# Substitutions in a minibinder against an ArsC family reductase

The target was an ArsC family reductase from Gammaproteobacteria.

Target sequence: MTTTIYGIANCDTIKKTLNWFKQQGLAHHFHDYRKQGIDADWLAAVESKLGWEAMLNRRGTTWRTLDEKLRANLDQQGALLLMQQHPALIKRPLIEHEGQWLIGFDADTLTELML

Starting binder sequence: GDEEEEDEDEDEEDEEEEEEDIERLQLSLQIHQLMKEYIRRMARRAGIKLSKEEKRIIMSIIYRMLQHMSEDEKRALIEALEQLLRAA

A model of the two together, with the target as the first chain:
Amino acid sequence: MTTTIYGIANCDTIKKTLNWFKQQGLAHHFHDYRKQGIDADWLAAVESKLGWEAMLNRRGTTWRTLDEKLRANLDQQGALLLMQQHPALIKRPLIEHEGQWLIGFDADTLTELML
Amino acid sequence: GDEEEEDEDEDEEDEEEEEEDIERLQLSLQIHQLMKEYIRRMARRAGIKLSKEEKRIIMSIIYRMLQHMSEDEKRALIEALEQLLRAA
């Protein structure tokens, strides 16, 4: 598998991303965070490349409902804990191709990466 | 601009979790932060300076423990840690 797309299946951006890969005829694999879970070691490795601050989805109700003191004291290890226990807090899609990582769907960027 | 051209909003909301799921998440994060503070104070009292690596190992063990704890166990641990921190 040359490209892996990570996210949540019921997400419109994930559907858009998968359709884009299909239309281009590009081989890909989808990993559903909620159904398949997230391995802690895998998440730590991805975080080392992207940074937990860039990966956190702060737009959702879950982030906004968390206790303000807990959010203010958040660090790398706490963010990894949150993201593994609640994958909706990870921005989606995450796209991995040959060791390179992208956050979010951008057709122009994907075209350049995938040729 | 430097405005935001990423992080589209429409795909971040999924039939969001019930309050129970948020509560569970908060309990885990609360324990993580209380344990971190407790370890910091105990190391300080003992005159020990933990390396970044040693801190990471200790916190990873706590993280793995949290994966296997019930909500009742988490609440009990929070109460104990809060008492210990108040006495410290």

All structures and binding effects described here were predicted by computation, not measured in experiments.

## D to M at position 21, Q to L at position 33, Q to M at position 67

In the binder's second helix, D21 had no stable partner, while Q33 touched target L70 and N73, hydrogen-bonding to the L70 backbone. Third-helix Q67 grazed target Q84 and Q85.

The variant was predicted to bind better and was carried forward. In a shifted pose, M21 packed against target T62 and H86, M67 against Q85 and L33 against N73, while binder E5 and D9 gained salt bridges. The flexible methionines may have added useful packing, although no substitution was tested alone.

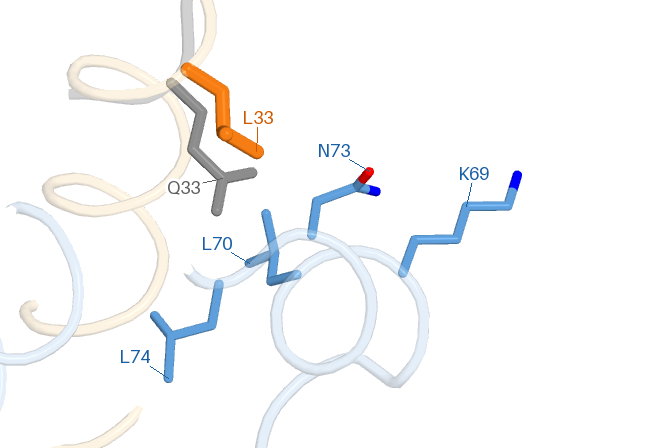
Q to L at position 33 near target L70 and N73, with the old side chain gray, the new orange and target residues blue. In every panel, a dashed line is a polar contact in that particular model; the text counts only contacts that most of the models share.

## E to G at position 8, E to H at position 13, Q to Y at position 26

The binder's first-helix E8 brushed target R59, and loop residue E13 lacked a partner. Second-helix Q26 lay against target L66 and L70 and hydrogen-bonded to the D67 backbone.

This combination was predicted to bind far worse. It could not be placed reliably on the target, so contacts offered no explanation.

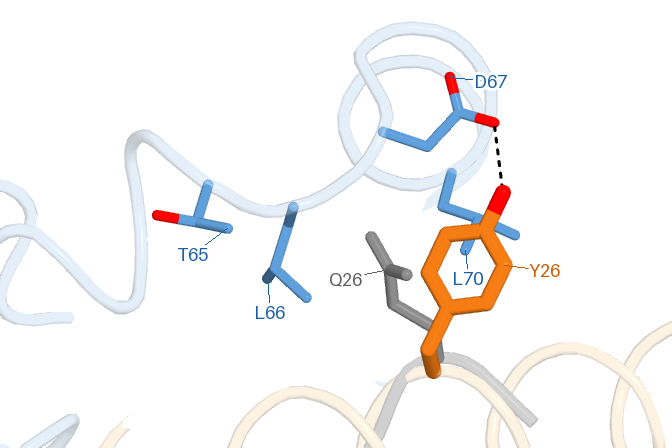
Q to Y at position 26, with target L66, D67 and L70.

## Q to N at position 26

This substitution shortened the binder amide bonded to target D67. Predicted binding was about the same, and glutamine stayed. N26 preserved the backbone bond and neighbouring packing, suggesting that either amide could serve.

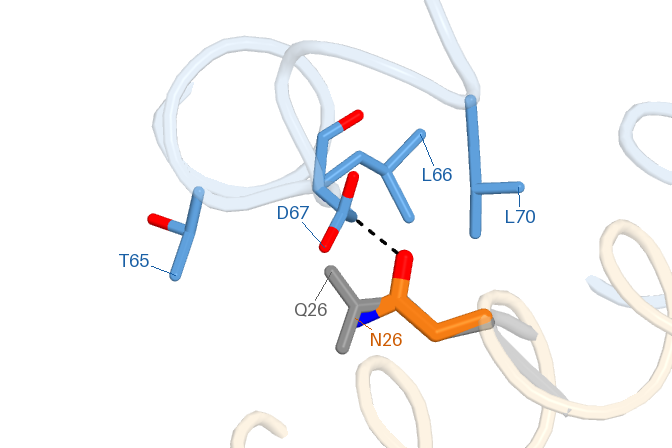
Q to N at position 26, beside target L66, D67 and L70.

## I to K at position 22, L to H at position 29, Q to D at position 30

Along the binder's second helix, I22 touched target T62 and T65, L29 nestled among L70, L74, G78 and L82, and Q30 met L70.

Far worse binding was predicted, without a dependable pose. Polar histidine may have suited the leucine-rich patch poorly, but either new charge could also have contributed.

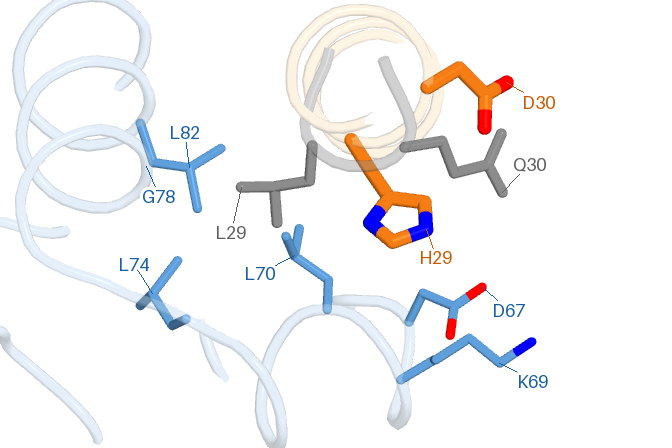
L to H at position 29 and Q to D at position 30, near target L70, L74 and L82.

## E to K at position 13

This substitution reversed the charge of a binder loop residue with no lasting contact. Predicted binding was essentially unchanged, and the variant was set aside. The pose moved, but K13 also found no partner, which probably explained the tolerance.

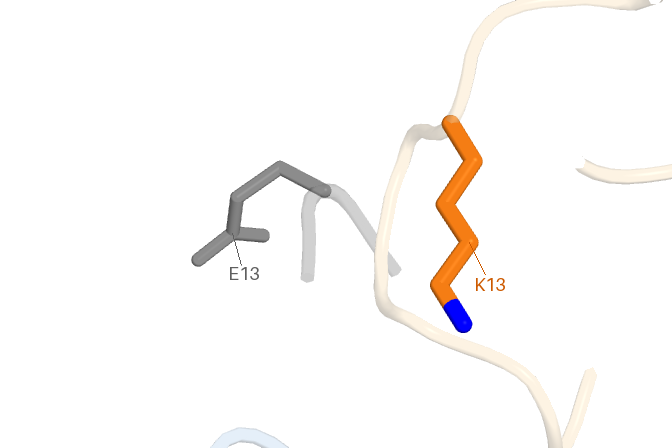
E to K at position 13, with the old binder overlaid on the new pose and no target residue nearby.

## Y to N at position 63

Y63, in the binder's third helix, rested against target Q77 and L81. The variant was predicted to bind better and became the best design so far. N63 still touched target L81 and added a hydrogen bond to the Q77 backbone. A compact amide apparently suited this site better than a ring.

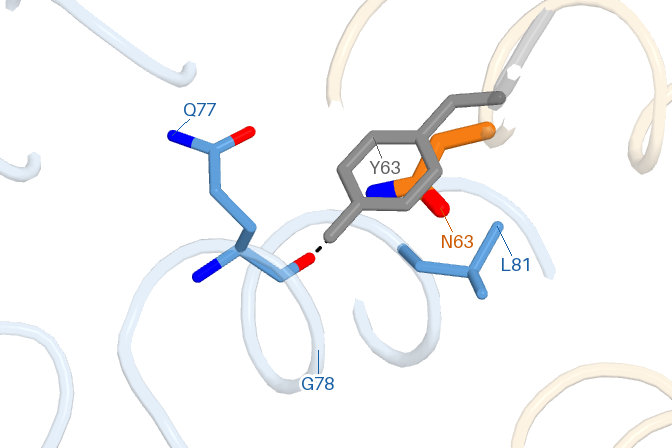
Y to N at position 63, beside target Q77, G78 and L81.

## E to F at position 10, M to S at position 21, N to F at position 63

Binder E10, in the first helix, touched target N10 and C11. M21 met target H86, and N63 held the Q77 backbone.

The result was predicted to bind far worse. The pose shifted, with F10 against target R59 and K91, S21 hydrogen-bonded to H86, and F63 against L81 and Q84. Losing the backbone bond and methionine packing plausibly outweighed these contacts.

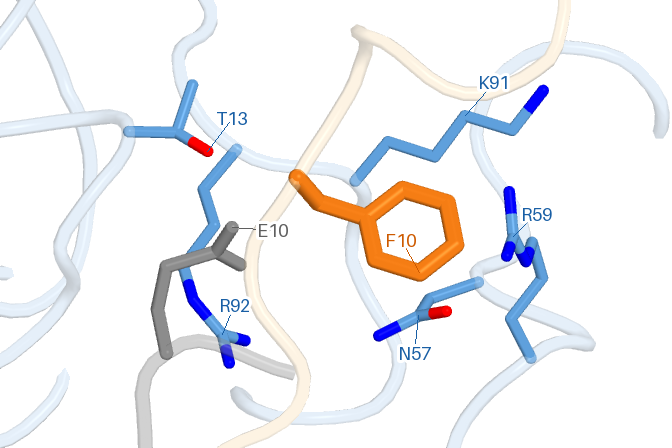
E to F at position 10 near target R59 and K91, with the old binder overlaid on the new pose.

## D to N at position 9, L to S at position 25, R to H at position 56

The binder's second-helix L25 packed against target L82, Q85 and H86. First-helix D9 only skimmed target R34, A88 and R92, as third-helix R56 did Q77.

Predicted binding was far worse. In an altered pose, N9 had no stable partner, S25 hydrogen-bonded to target H86, and H56 to Q77. These bonds probably could not replace leucine's hydrophobic packing.

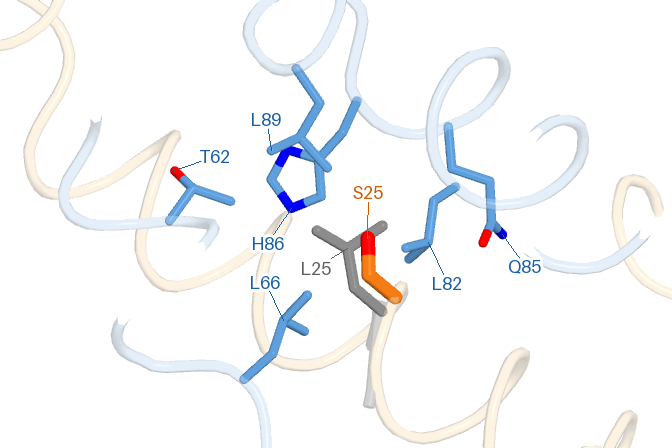
L to S at position 25, among target L82, Q85 and H86.

## L to F at positions 25 and 33

Binder L25 sat against target L82, Q85 and H86, and L33 against N73. With both enlarged, the design was predicted to bind far worse. The phenylalanines kept the same partners but the pose moved, hinting that at least one rigid ring fitted poorly.

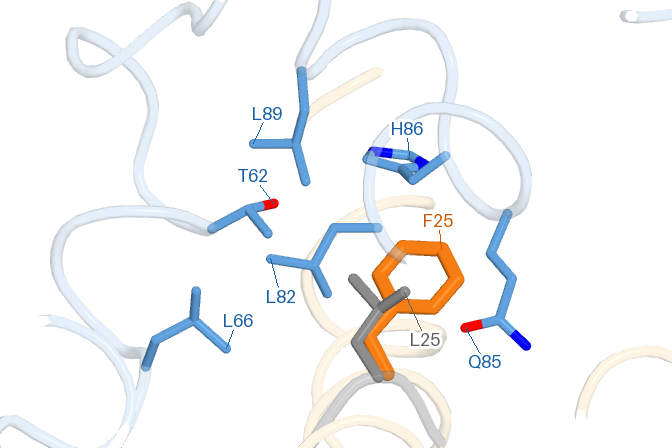
L to F at position 25, among target L82, Q85 and H86.

## E to M at position 8, E to Q at position 10, E to P at position 12

In the binder's acidic opening segment, E8 was now unengaged, E10 touched target N10 and C11, and loop residue E12 grazed R34.

The variant was predicted to bind about equally well and was not retained. None of the replacements made lasting contact, so the lost interactions probably mattered little.

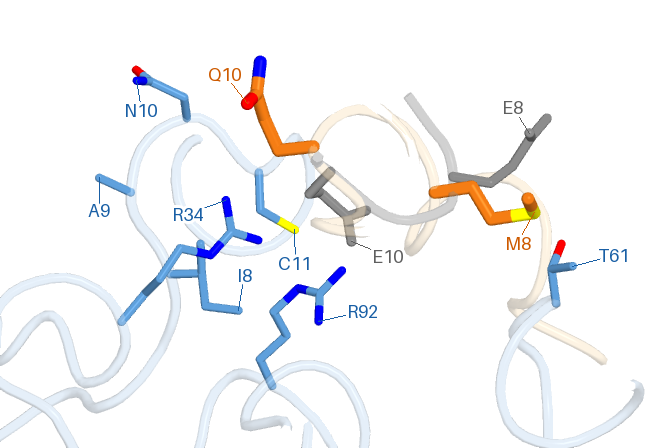
E to Q at position 10 and E to M at position 8, with target N10, C11 and R34.

## D to S at position 11, Q to M at position 26

Binder loop residue D11 brushed target R34, while Q26 bonded to the D67 backbone. The pair of substitutions gave worse predicted binding. S11 had no stable partner, and M26 packed against target L66, D67 and L70 without the hydrogen bond, a plausible cost. Binder L29 also lost contact with target G78.

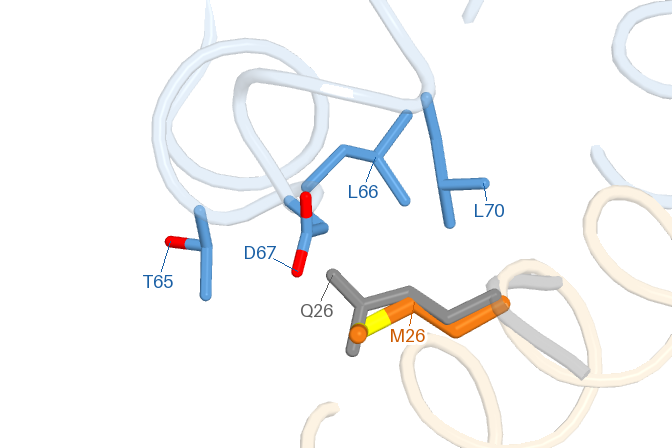
Q to M at position 26, beside target L66, D67 and L70.

## D to N at position 11, Q to Y at position 26, L to V at position 66

Binder D11 and Q26, contacting target R34 and D67 respectively, were changed alongside third-helix L66, which touched target L81.

This variant was also predicted to bind worse. N11 was unengaged, V66 retained target L81, and Y26 lay against D67 and L70. The missing backbone bond was again a possible cause, despite contacts gained elsewhere.

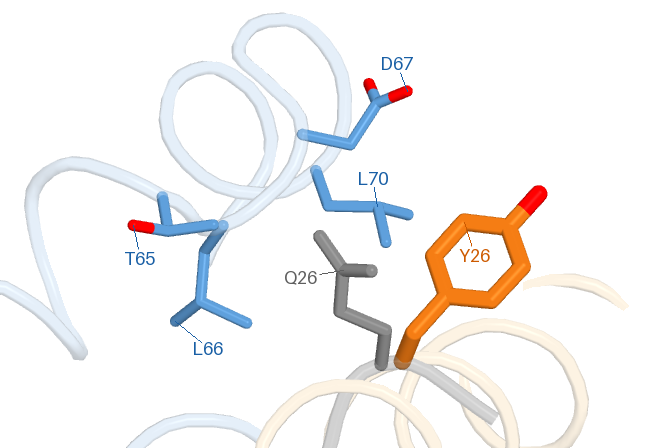
Q to Y at position 26, near target D67 and L70.

## E to D at position 6, K to M at position 55

The binder's first-helix E6 lay against target D12, bringing two negative charges together. Third-helix K55 had no regular partner.

Better binding was predicted, and both substitutions were kept. The shorter D6 made no lasting contact, and M55 grazed target Q77. Binder D7 and R56 gained hydrogen bonds to target T13 and Q77, respectively. Reduced repulsion may have helped, although binder E10 now lay near target D12 and neither substitution was isolated.

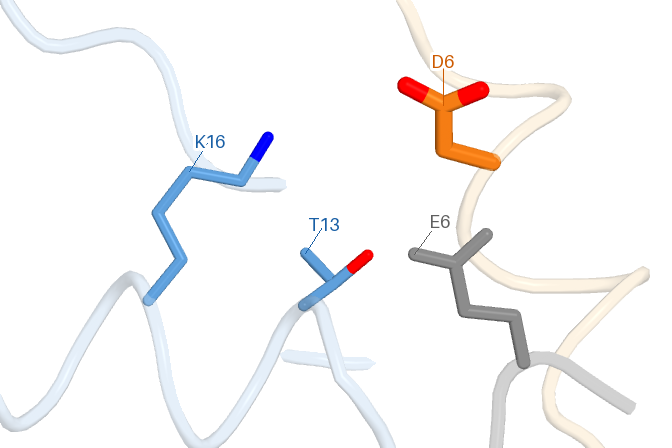
E to D at position 6 near target T13 and K16, with the old binder overlaid on the new pose.

## H to N at position 32, R to S at position 56, N to W at position 63

The binder's second-helix H32 hydrogen-bonded to target D75 and the G78 backbone, while R56 and N63 both bonded to Q77.

The variant was predicted to bind far worse. N32 kept a bond to target D75, S56 bonded to Q77, and W63 packed against A40, L80 and L81. Losing the bonds to the target backbone at Q77 and G78 likely contributed.

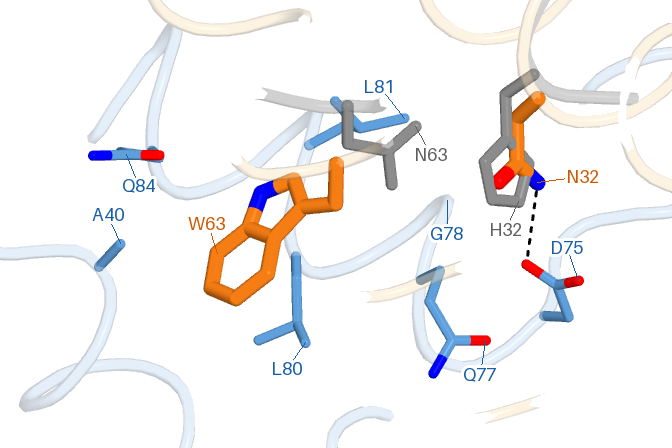
H to N at position 32 and N to W at position 63, around target D75, Q77, G78 and L81.

## D to P at position 2, E to T at position 10

D2, in the binder's terminal loop, lacked a partner, and E10 sat near the like-charged target D12.

Predicted binding hardly changed, so the best design so far stood. P2 met target G104 and D106, T10 brushed R92, and binder E3 formed a salt bridge with K16. Contacts lost by binder D7 and E8 may have offset these gains.

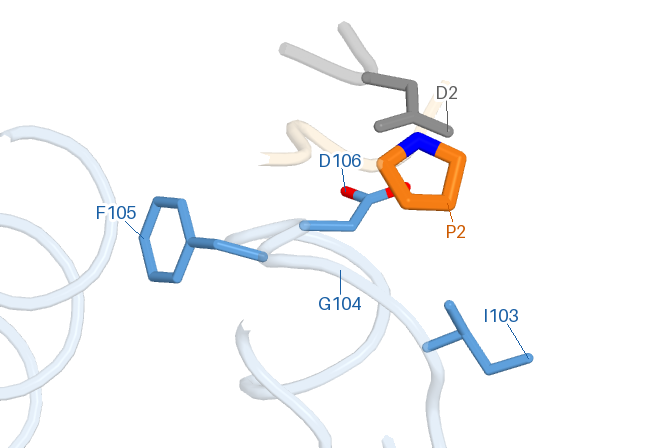
D to P at position 2 near target G104 and D106, with the old binder overlaid on the new pose.

## E to L at position 4, E to A at position 8, S to R at position 28

In the binder's first helix, E4 was unengaged and E8 touched target R59. Second-helix S28 hydrogen-bonded to target Q85.

This design was predicted to bind far worse. Neither L4 nor A8 held a contact, while R28 kept the bond and packed against target L81 and Q85. Its bulk may have displaced the third helix: the pose shifted, binder N63 lost its backbone bond, and binder L66 left target L81.

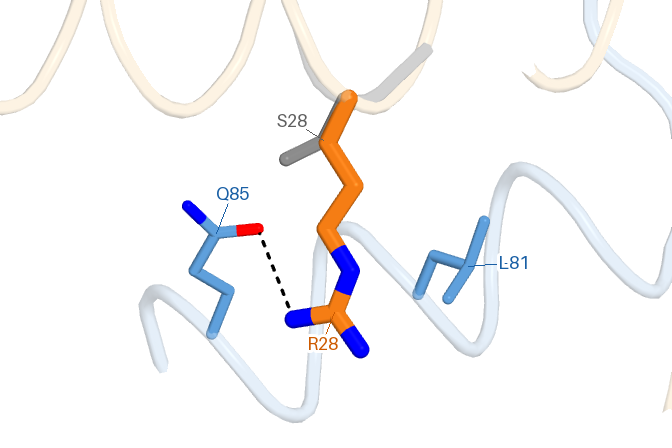
S to R at position 28, beside target L81 and Q85.

## The final design and what the predictions favored

The best design overall carried M21, L33, M67, N63, D6 and M55, and was predicted to bind far better than the starting binder.

Final sequence: GDEEEDDEDEDEEDEEEEEEMIERLQLSLQIHLLMKEYIRRMARRAGIKLSKEEMRIIMSIINRMLMHMSEDEKRALIEALEQLLRAA

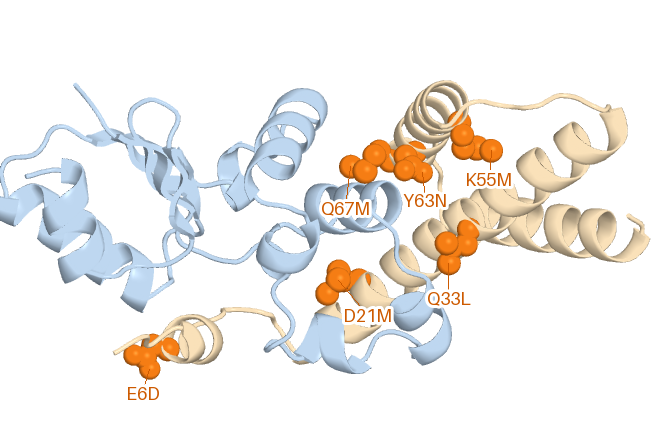
The final complex, with the target pale blue, the binder pale orange and substituted side chains as orange spheres.

The binder's second and third helices carried most of the modelled interface. The predictions favored aliphatic packing: leucines at positions 25 and 29 around target L82, supported by binder M21, I22, L33, L66 and M67. They also favored hydrogen bonds to the target backbone, from an amide at position 26 to D67, histidine at 32 to G78 and asparagine at 63 to Q77. Only the last was isolated as an improvement.

The predictions disfavored serine or phenylalanine at position 25, methionine or tyrosine at 26, arginine at 28, histidine at 29 and aromatic rings at 63, though mostly in combined substitutions. The acidic opening segment tolerated several changes, and easing its repulsion with target D12 offered only a possible benefit.